# Designing a nanobody against endoribonuclease L-PSP

The target is an archaeal endoribonuclease L-PSP, or possibly one domain of it.

Target sequence: MQEITTDDVPEALGPYSQGIVSGDTVHVSGKTGVDPDTGEAPESVAEQTTQTLANVATVLKAAGTTANAIVTATVYITDMDDYDAVNEAYRSFLSEPYPARTCVEVSRLPAPLDVEITVTAELNDD

The site spans target strand residues Q2, E3, I4 and V21; helix residues A54, A57, K61 to A63 and F93; and loop residues G23, D24, G64 to N68 and L123 to D126.

The binder is a 121-residue nanobody with three binding loops, CDR1 to CDR3, numbered sequentially rather than by an antibody scheme.

Starting design: QVQLVESGGGLVQAGGSLRLSCAASGFTYPIYRMAWYRQAPGKEREWVAAIYIGIGLTRYADSVKGRFTISRDNAKNTVYLQMNSLKPEDTAVYYCNVRTVVSDTDTENYWGQGTQVTVSA

Modelled complex:
């Protein structure tokens, strides 16, 4: 088990790693739409989704893989009325075949923000 | 212009050792992974070993675990494959592979010309 750490995403604000490599799998902790350069998040859910996925990709790149290697994704949103906006930004960021996915509504997210995404991805040796 | 220069191949008797090297130059994107592949006559090219540069993780195919060691020098753009306890089934052309990450979603793979390893019984 090996920790992934990069300065190009927001610091972990608790007892967790930005990411972990275990075997062939990269595990990325939940990311939100916080811009690592400004410390701010955009107002719109679509822009938060894009920034969230960019933060996920930054951790994956530090591990030597990319967002096209994502296998599973769990999407947390605070308002299911935002589902289509999240999907559109998500679709624009990723390529087919899409990861296996769960999307659920939660009462609130840290900071507070409107979208959080956690993923698993593979290291591709073949 | 990207260059991968392999060296260190040759003829060796079973049980012997060889050390392959691959010098990488001319890359404009960060190198995230360097690897060795091999291809025996009439077979598909198969992965042998990899090193993930940022995290220092090394990985091996089951057929070479405990016999082969991948490493890189402190200059970080040269990768080595120390091959010990060689067997005739290790006979193949060995290729260096470099993977760069060019965007959030895209990688590029670069291949060397290959170096022949022949293990005689």
């Amino acid at each position: 088990m090996q920790e992934i750490t990069t300065d190009d995403v927001p610091e972990a604000l608790g007892p967790y790693s930005q990411g972990i490599v275990s075997g062939d799998t990269v595990h990325v902790s939940g990311k939100t739409g916080v811009d690592p350069d400004t410390g701010e998040a955009p107002e719109s859910v679509a822009e938060q989704t894009t920034q969230t996925l960019a933060n996920v990709a930054t951790v994956l790149k530090a591990a030597g893989t990319t967002a096209n290697a994502i296998v599973t994704a769990t999407v947390y949103i605070t308002d299911m009325d935002d589902y289509d906006a999240v999907n559109e930004a998500y679709r624009s960021f990723l390529s087919e075949p899409y990861p296996a996915r769960t999307c659920v509504e939660v009462s609130r997210l840290p900071a507070p923000l409107d979208v959080e995404i956690t993923v698993t991805a593979e290291l591709n040796d073949d | 212009q990207v260059q991968l220069v392999e060296s260190g191949g040759g003829l060796v008797q079973a049980g012997g050792s060889l050390r392959l090297s691959c010098a990488a130059s001319g890359f404009t994107y960060p190198i995230y992974r360097m690897a060795w592949y091999r291809q025996a006559p009439g077979k598909e090219r198969e992965w042998v070993a990899a090193i993930y540069i940022g995290i220092g993780l090394t990985r091996y195919a089951d057929s070479v675990k405990g016999r082969f060691t991948i490493s890189r020098d402190n200059a970080k753009n040269t990768v080595y494959l120390q091959m010990n306890s060689l067997k005739p089934e290790d006979t193949a052309v060995y290729y260096c592979n470099v993977r760069t990450v060019v965007s959030d979603t895209d990688t590029e793979n670069y291949w060397g010309q290959g170096t022949q390893v022949t293990v005689s019984a």

Every structure and effect described here is computed, not measured. Each mutant is made from the running best and compared with it.

## I55->N + V101->P

What do asparagine in CDR2 and proline in CDR3 do together?

Prediction: The mutant ranks better and becomes the running best. Binder position 55 keeps its backbone hydrogen bond to target Q2, while its packing shifts from Q2 and A63 to I4. Proline still rests against target K61 but leaves T66. Elsewhere, binder R33 loses a hydrogen bond to target D125's backbone, and binder T105 stops packing against target N68. Proline may stiffen the loop, but neither substitution can be credited alone.

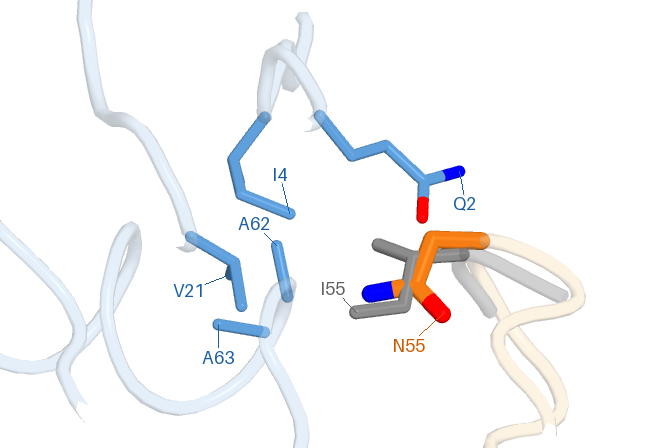
I55->N near target Q2, I4, V21, A62 and A63, with the old side chain gray, the new one orange and target residues blue. Only one of the repeated predictions is pictured each time, with dashes for its possible hydrogen bonds; only those that persist from model to model count as bonds in the text.

## R99->K

Can lysine replace arginine in CDR3?

Prediction: It ranks far worse. Binder R99 hydrogen-bonds to the backbone of target N124, and the mutant has no reliable modelled pose. Lysine keeps the charge, so arginine's reach or arrangement of hydrogen-bond donors may matter.

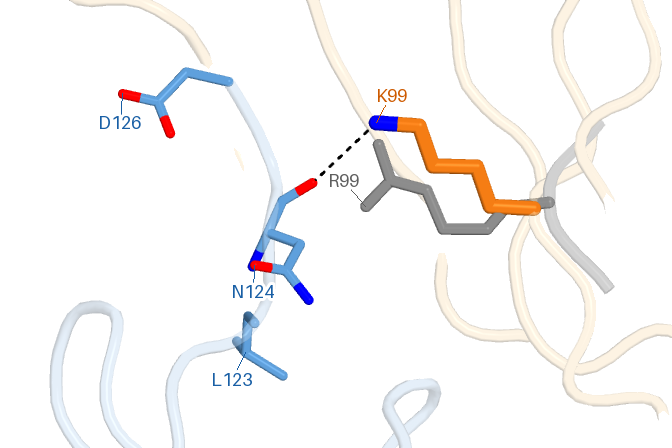
R99->K beside target L123, N124 and D126.

## R33->S

What happens with serine at this CDR1 position?

Prediction: The substitution is predicted to be severely damaging. Binder R33 forms a salt bridge with target D125. Short, neutral serine cannot reproduce it, which may explain why the complex becomes uncertain.

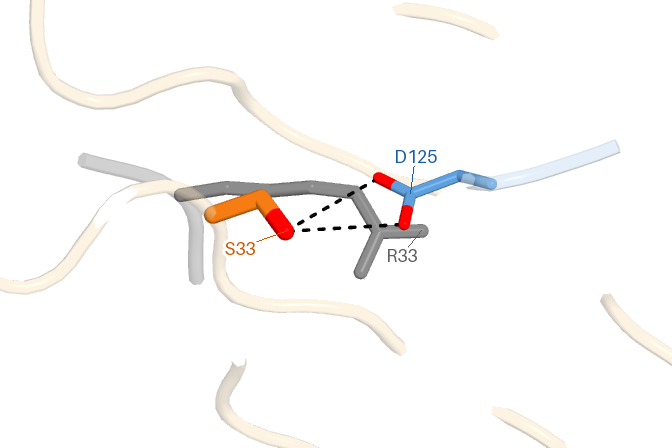
R33->S beside target D125.

## R59->M

How does methionine fare in place of this CDR2 arginine?

Prediction: It ranks much lower. Binder R59 lies against target D24 and forms salt bridges with both D24 and D125. Methionine offers a long side chain but no charge for this acidic patch, and no dependable pose emerges.

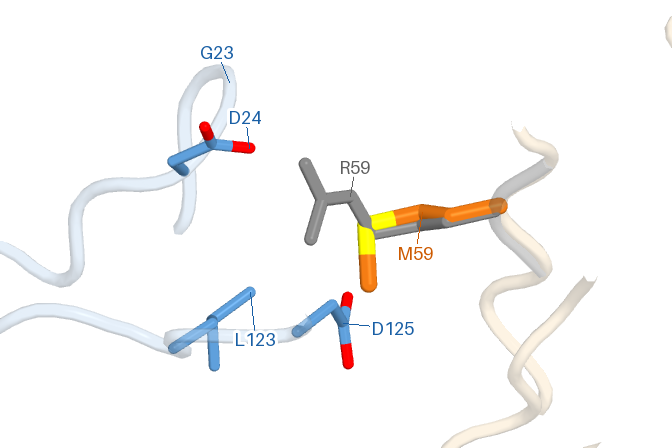
R59->M, overlaid on the earlier pose, with target G23, D24, L123 and D125.

## D104->V

Does valine suit this part of CDR3?

Prediction: The mutant ranks far worse. Binder D104 packs against target A57 and F93, forms a salt bridge with K61 and shares a backbone hydrogen bond with A67. With valine, the binder's placement is uncertain. Losing the charge, or branching next to the backbone, probably outweighs any hydrophobic benefit.

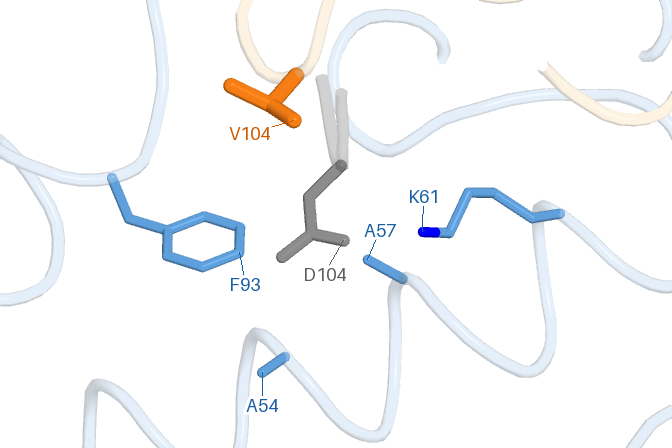
D104->V, overlaid on the earlier pose, with target A54, A57, K61 and F93.

## R33->Y

What about tyrosine at binder position 33?

Prediction: This is predicted to be highly damaging. Tyrosine is large and can donate a hydrogen bond, yet no convincing pose results. Like serine, it lacks the charge for a salt bridge with target D125.

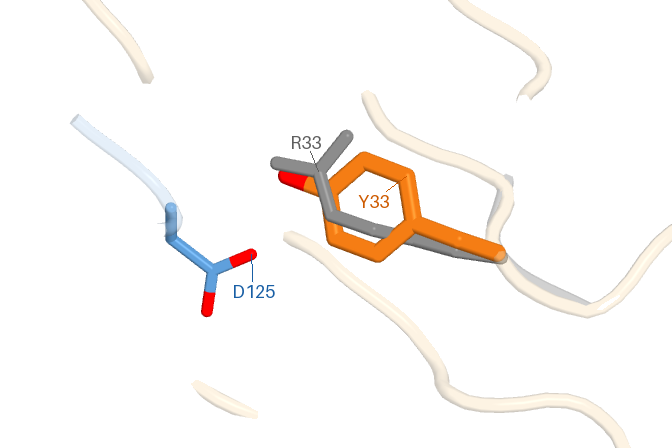
R33->Y, overlaid on the earlier pose, with target D125.

## Y32->Q

What follows when glutamine replaces a CDR1 ring?

Prediction: The change is predicted to be advantageous, and Q32 joins the running best. Binder Y32 packs against target K61 and G64. Glutamine touches G64 and T65 and hydrogen-bonds to the backbones of K61 and T65. A flexible amide seems well matched to the backbone exposed where this helix ends.

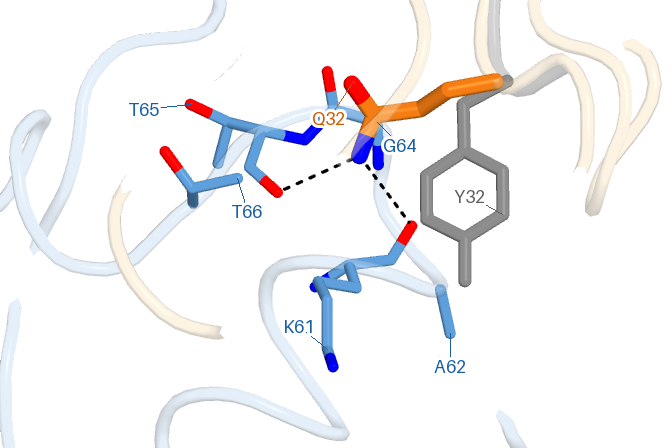
Y32->Q among target K61, A62, G64, T65 and T66.

## A50->V

What is the effect of a larger side chain at this CDR2 position?

Prediction: Valine ranks far lower, and the complex cannot be placed reliably. Binder A50 only grazes target D125, so its contacts explain little. Two extra methyl groups might crowd that aspartate or the binder residues around it.

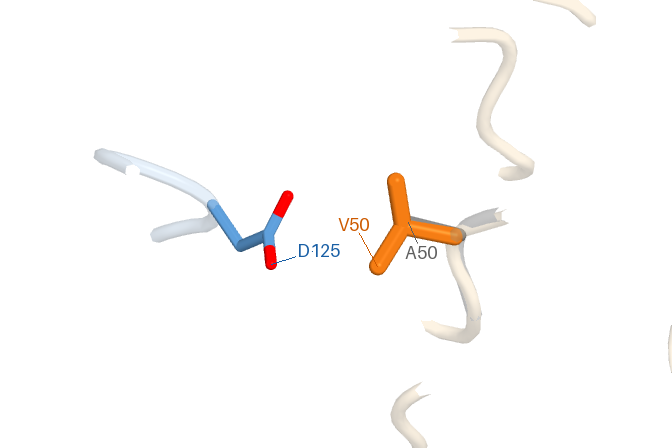
A50->V, overlaid on the earlier pose, with target D125.

## Y52->H + S103->D

How do histidine in CDR2 and aspartate in CDR3 combine?

Prediction: The pair ranks much worse, leaving the pose in doubt. Binder Y52 packs against target G64, L123 and D125 and hydrogen-bonds to D125, while binder S103 just brushes target K61 and T66. Histidine may fall short of tyrosine's reach, or the added charge may disturb CDR3. This mutant cannot separate the two.

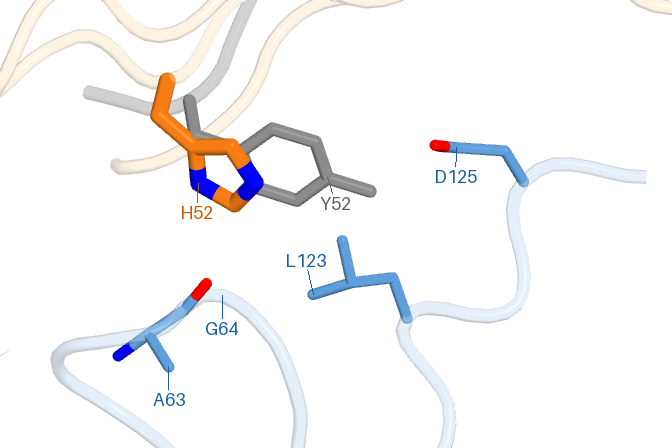
Y52->H, overlaid on the earlier pose, with target A63, G64, L123 and D125.

## L57->V

Can valine stand in for this CDR2 leucine?

Prediction: The substitution is predicted to be very damaging. Binder L57 rests against target Q2, and the mutant has no trustworthy pose. Valine's shorter reach or earlier branching could matter, although one contact hardly explains so large a drop.

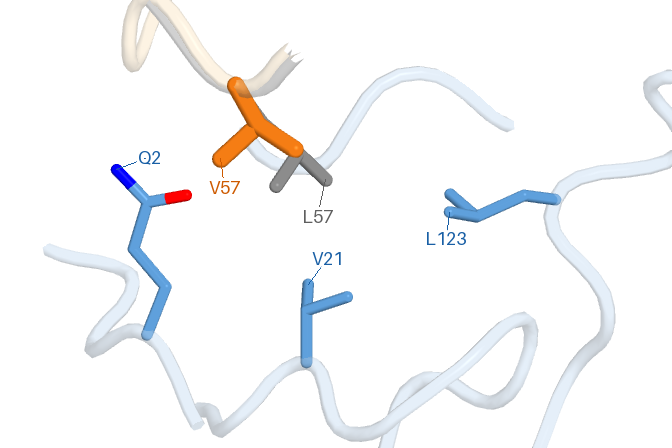
L57->V, overlaid on the earlier pose, with target Q2, V21 and L123.

## R59->N

How does a small amide fare at binder position 59?

Prediction: It ranks far lower. In the running best, R59 packs against target D24 and D125 and forms a salt bridge with D125. Asparagine is polar but short and uncharged, a likely reason that no secure pose appears.

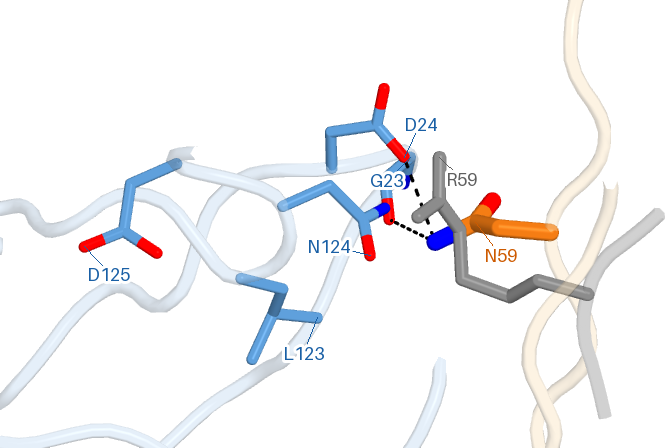
R59->N near target G23, D24, L123, N124 and D125.

## R59->Q + D106->H

What do a longer amide in CDR2 and histidine in CDR3 bring?

Prediction: Together they rank far worse, with an uncertain pose. Glutamine cannot make binder R59's salt bridge with target D125, and histidine replaces binder D106, which hydrogen-bonds to target N68. The drop fits the other position 59 mutants, but histidine's share is unknown.

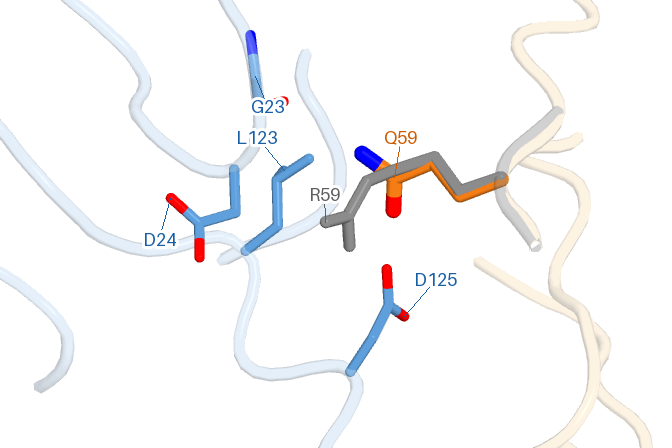
R59->Q, overlaid on the earlier pose, with target G23, D24, L123 and D125.

## R33->F + D106->S

What happens with phenylalanine in CDR1 and serine in CDR3?

Prediction: The combination is predicted to be severely damaging. Binder R33's salt bridge with target D125 and binder D106's hydrogen bond to target N68 are both at stake, and no reliable complex emerges. Earlier mutants suggest that losing R33 could suffice, so D106's importance stays unresolved.

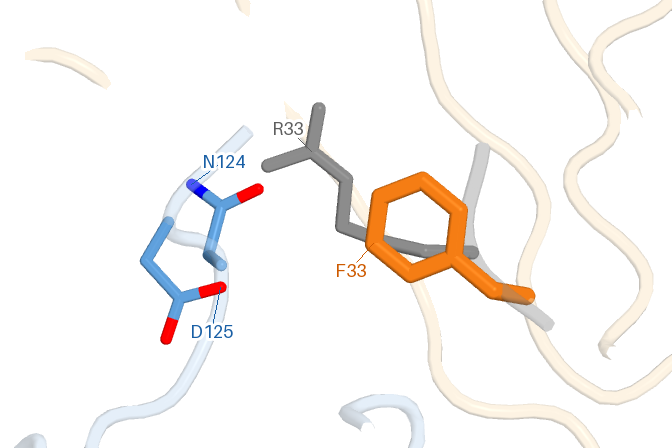
R33->F beside target N124 and D125.

## N55->I

What does returning to isoleucine in CDR2 do?

Prediction: It ranks higher, and the running best now carries I55 alongside Q32 and P101. Binder N55 packs against target Q2 and I4, whereas isoleucine reaches I4, V21 and A63. The backbone hydrogen bond to Q2 persists, though binder R59 stops packing against target D24. A nonpolar side chain plausibly suits this hydrophobic patch better than an amide.

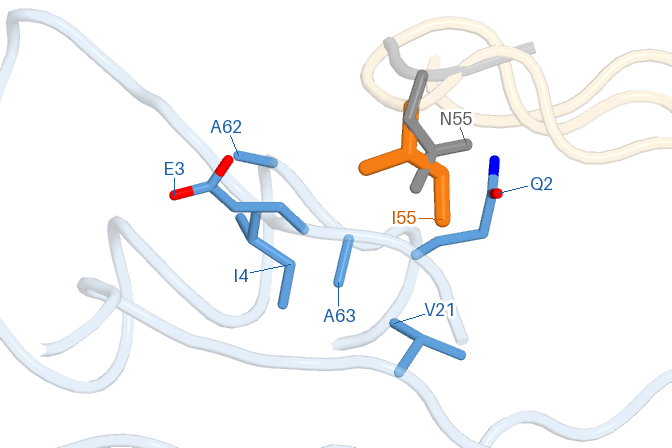
N55->I among target Q2, E3, I4, V21, A62 and A63.

## L57->M

How does methionine compare with leucine at binder position 57?

Prediction: It is predicted to be tolerated, ranking about the same, and the running best keeps leucine. L57 now only skims target Q2, V21 and L123, while methionine packs against Q2 and V21. The closer contact brings no evident gain. Unlike valine, methionine preserves reach and does not branch near the backbone, which may explain the tolerance.

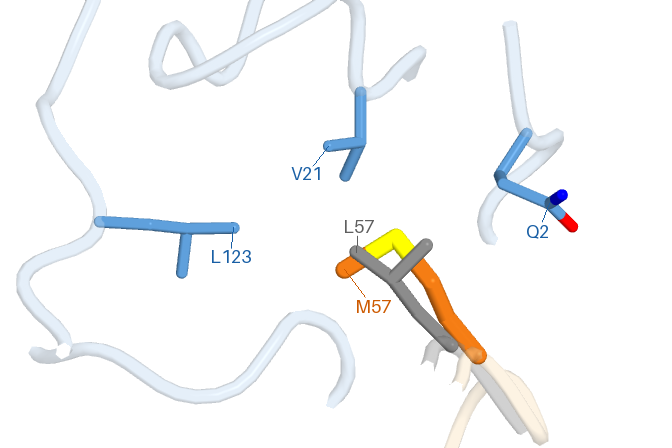
L57->M near target Q2, V21 and L123.

## R99->E

What does reversing the charge at binder position 99 do?

Prediction: The mutant ranks worse and is not kept. Glutamate loses arginine's hydrogen bond to the backbone of target N124 and scarcely reaches target G64, while binder R33 gains packing against target D125. Both replacements for R99 point to a need for arginine itself. The contacts do not explain why glutamate costs less than lysine did in an earlier background.

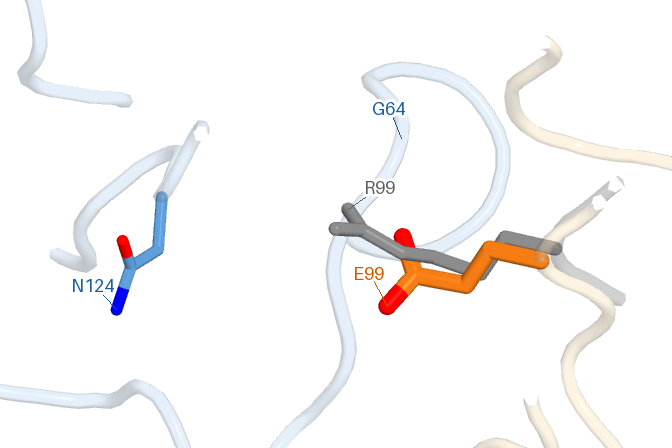
R99->E near target G64 and N124.

## The overall best design

The best design is the one produced by N55->I. It differs from the start by Y32->Q + V101->P, ranks far better, and has a confidently predicted interface.

Final design: QVQLVESGGGLVQAGGSLRLSCAASGFTYPIQRMAWYRQAPGKEREWVAAIYIGIGLTRYADSVKGRFTISRDNAKNTVYLQMNSLKPEDTAVYYCNVRTPVSDTDTENYWGQGTQVTVSA

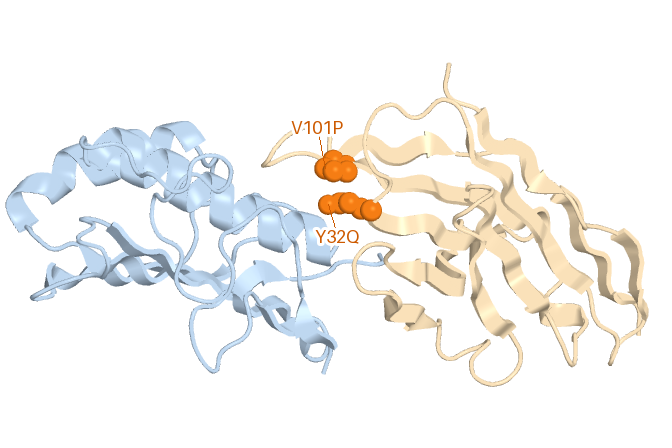
The whole final complex, with the target pale blue, the binder pale orange and side chains that differ from the start as orange spheres.

## What this target wants from a binder

Around target D24 and D125, the predictions favor positive charge supported by aromatic packing. Binder R59 forms salt bridges with both aspartates, framework W47 lies against D125, and Y52 hydrogen-bonds to it. Arginine is also favored at binder position 33, although its salt bridge with D125 appears only in earlier models, and at 99, facing target N124's backbone.

Along target K61 to N68, the predictions favor polar partners. Binder Q32 bonds to exposed backbone, D104 pairs with target K61, and T105 and D106 add hydrogen bonds around target N68. Binder P101 rests against K61, though its substitution is never tested alone.

At target I4, V21 and A63, they favor hydrophobic isoleucine at binder position 55, with leucine or methionine nearby at 57.

The predictions argue against neutral residues at binder positions 33 and 59, lysine or glutamate at 99, and valine at 50, 57 or 104. Even substitutions that look conservative can be costly on this surface.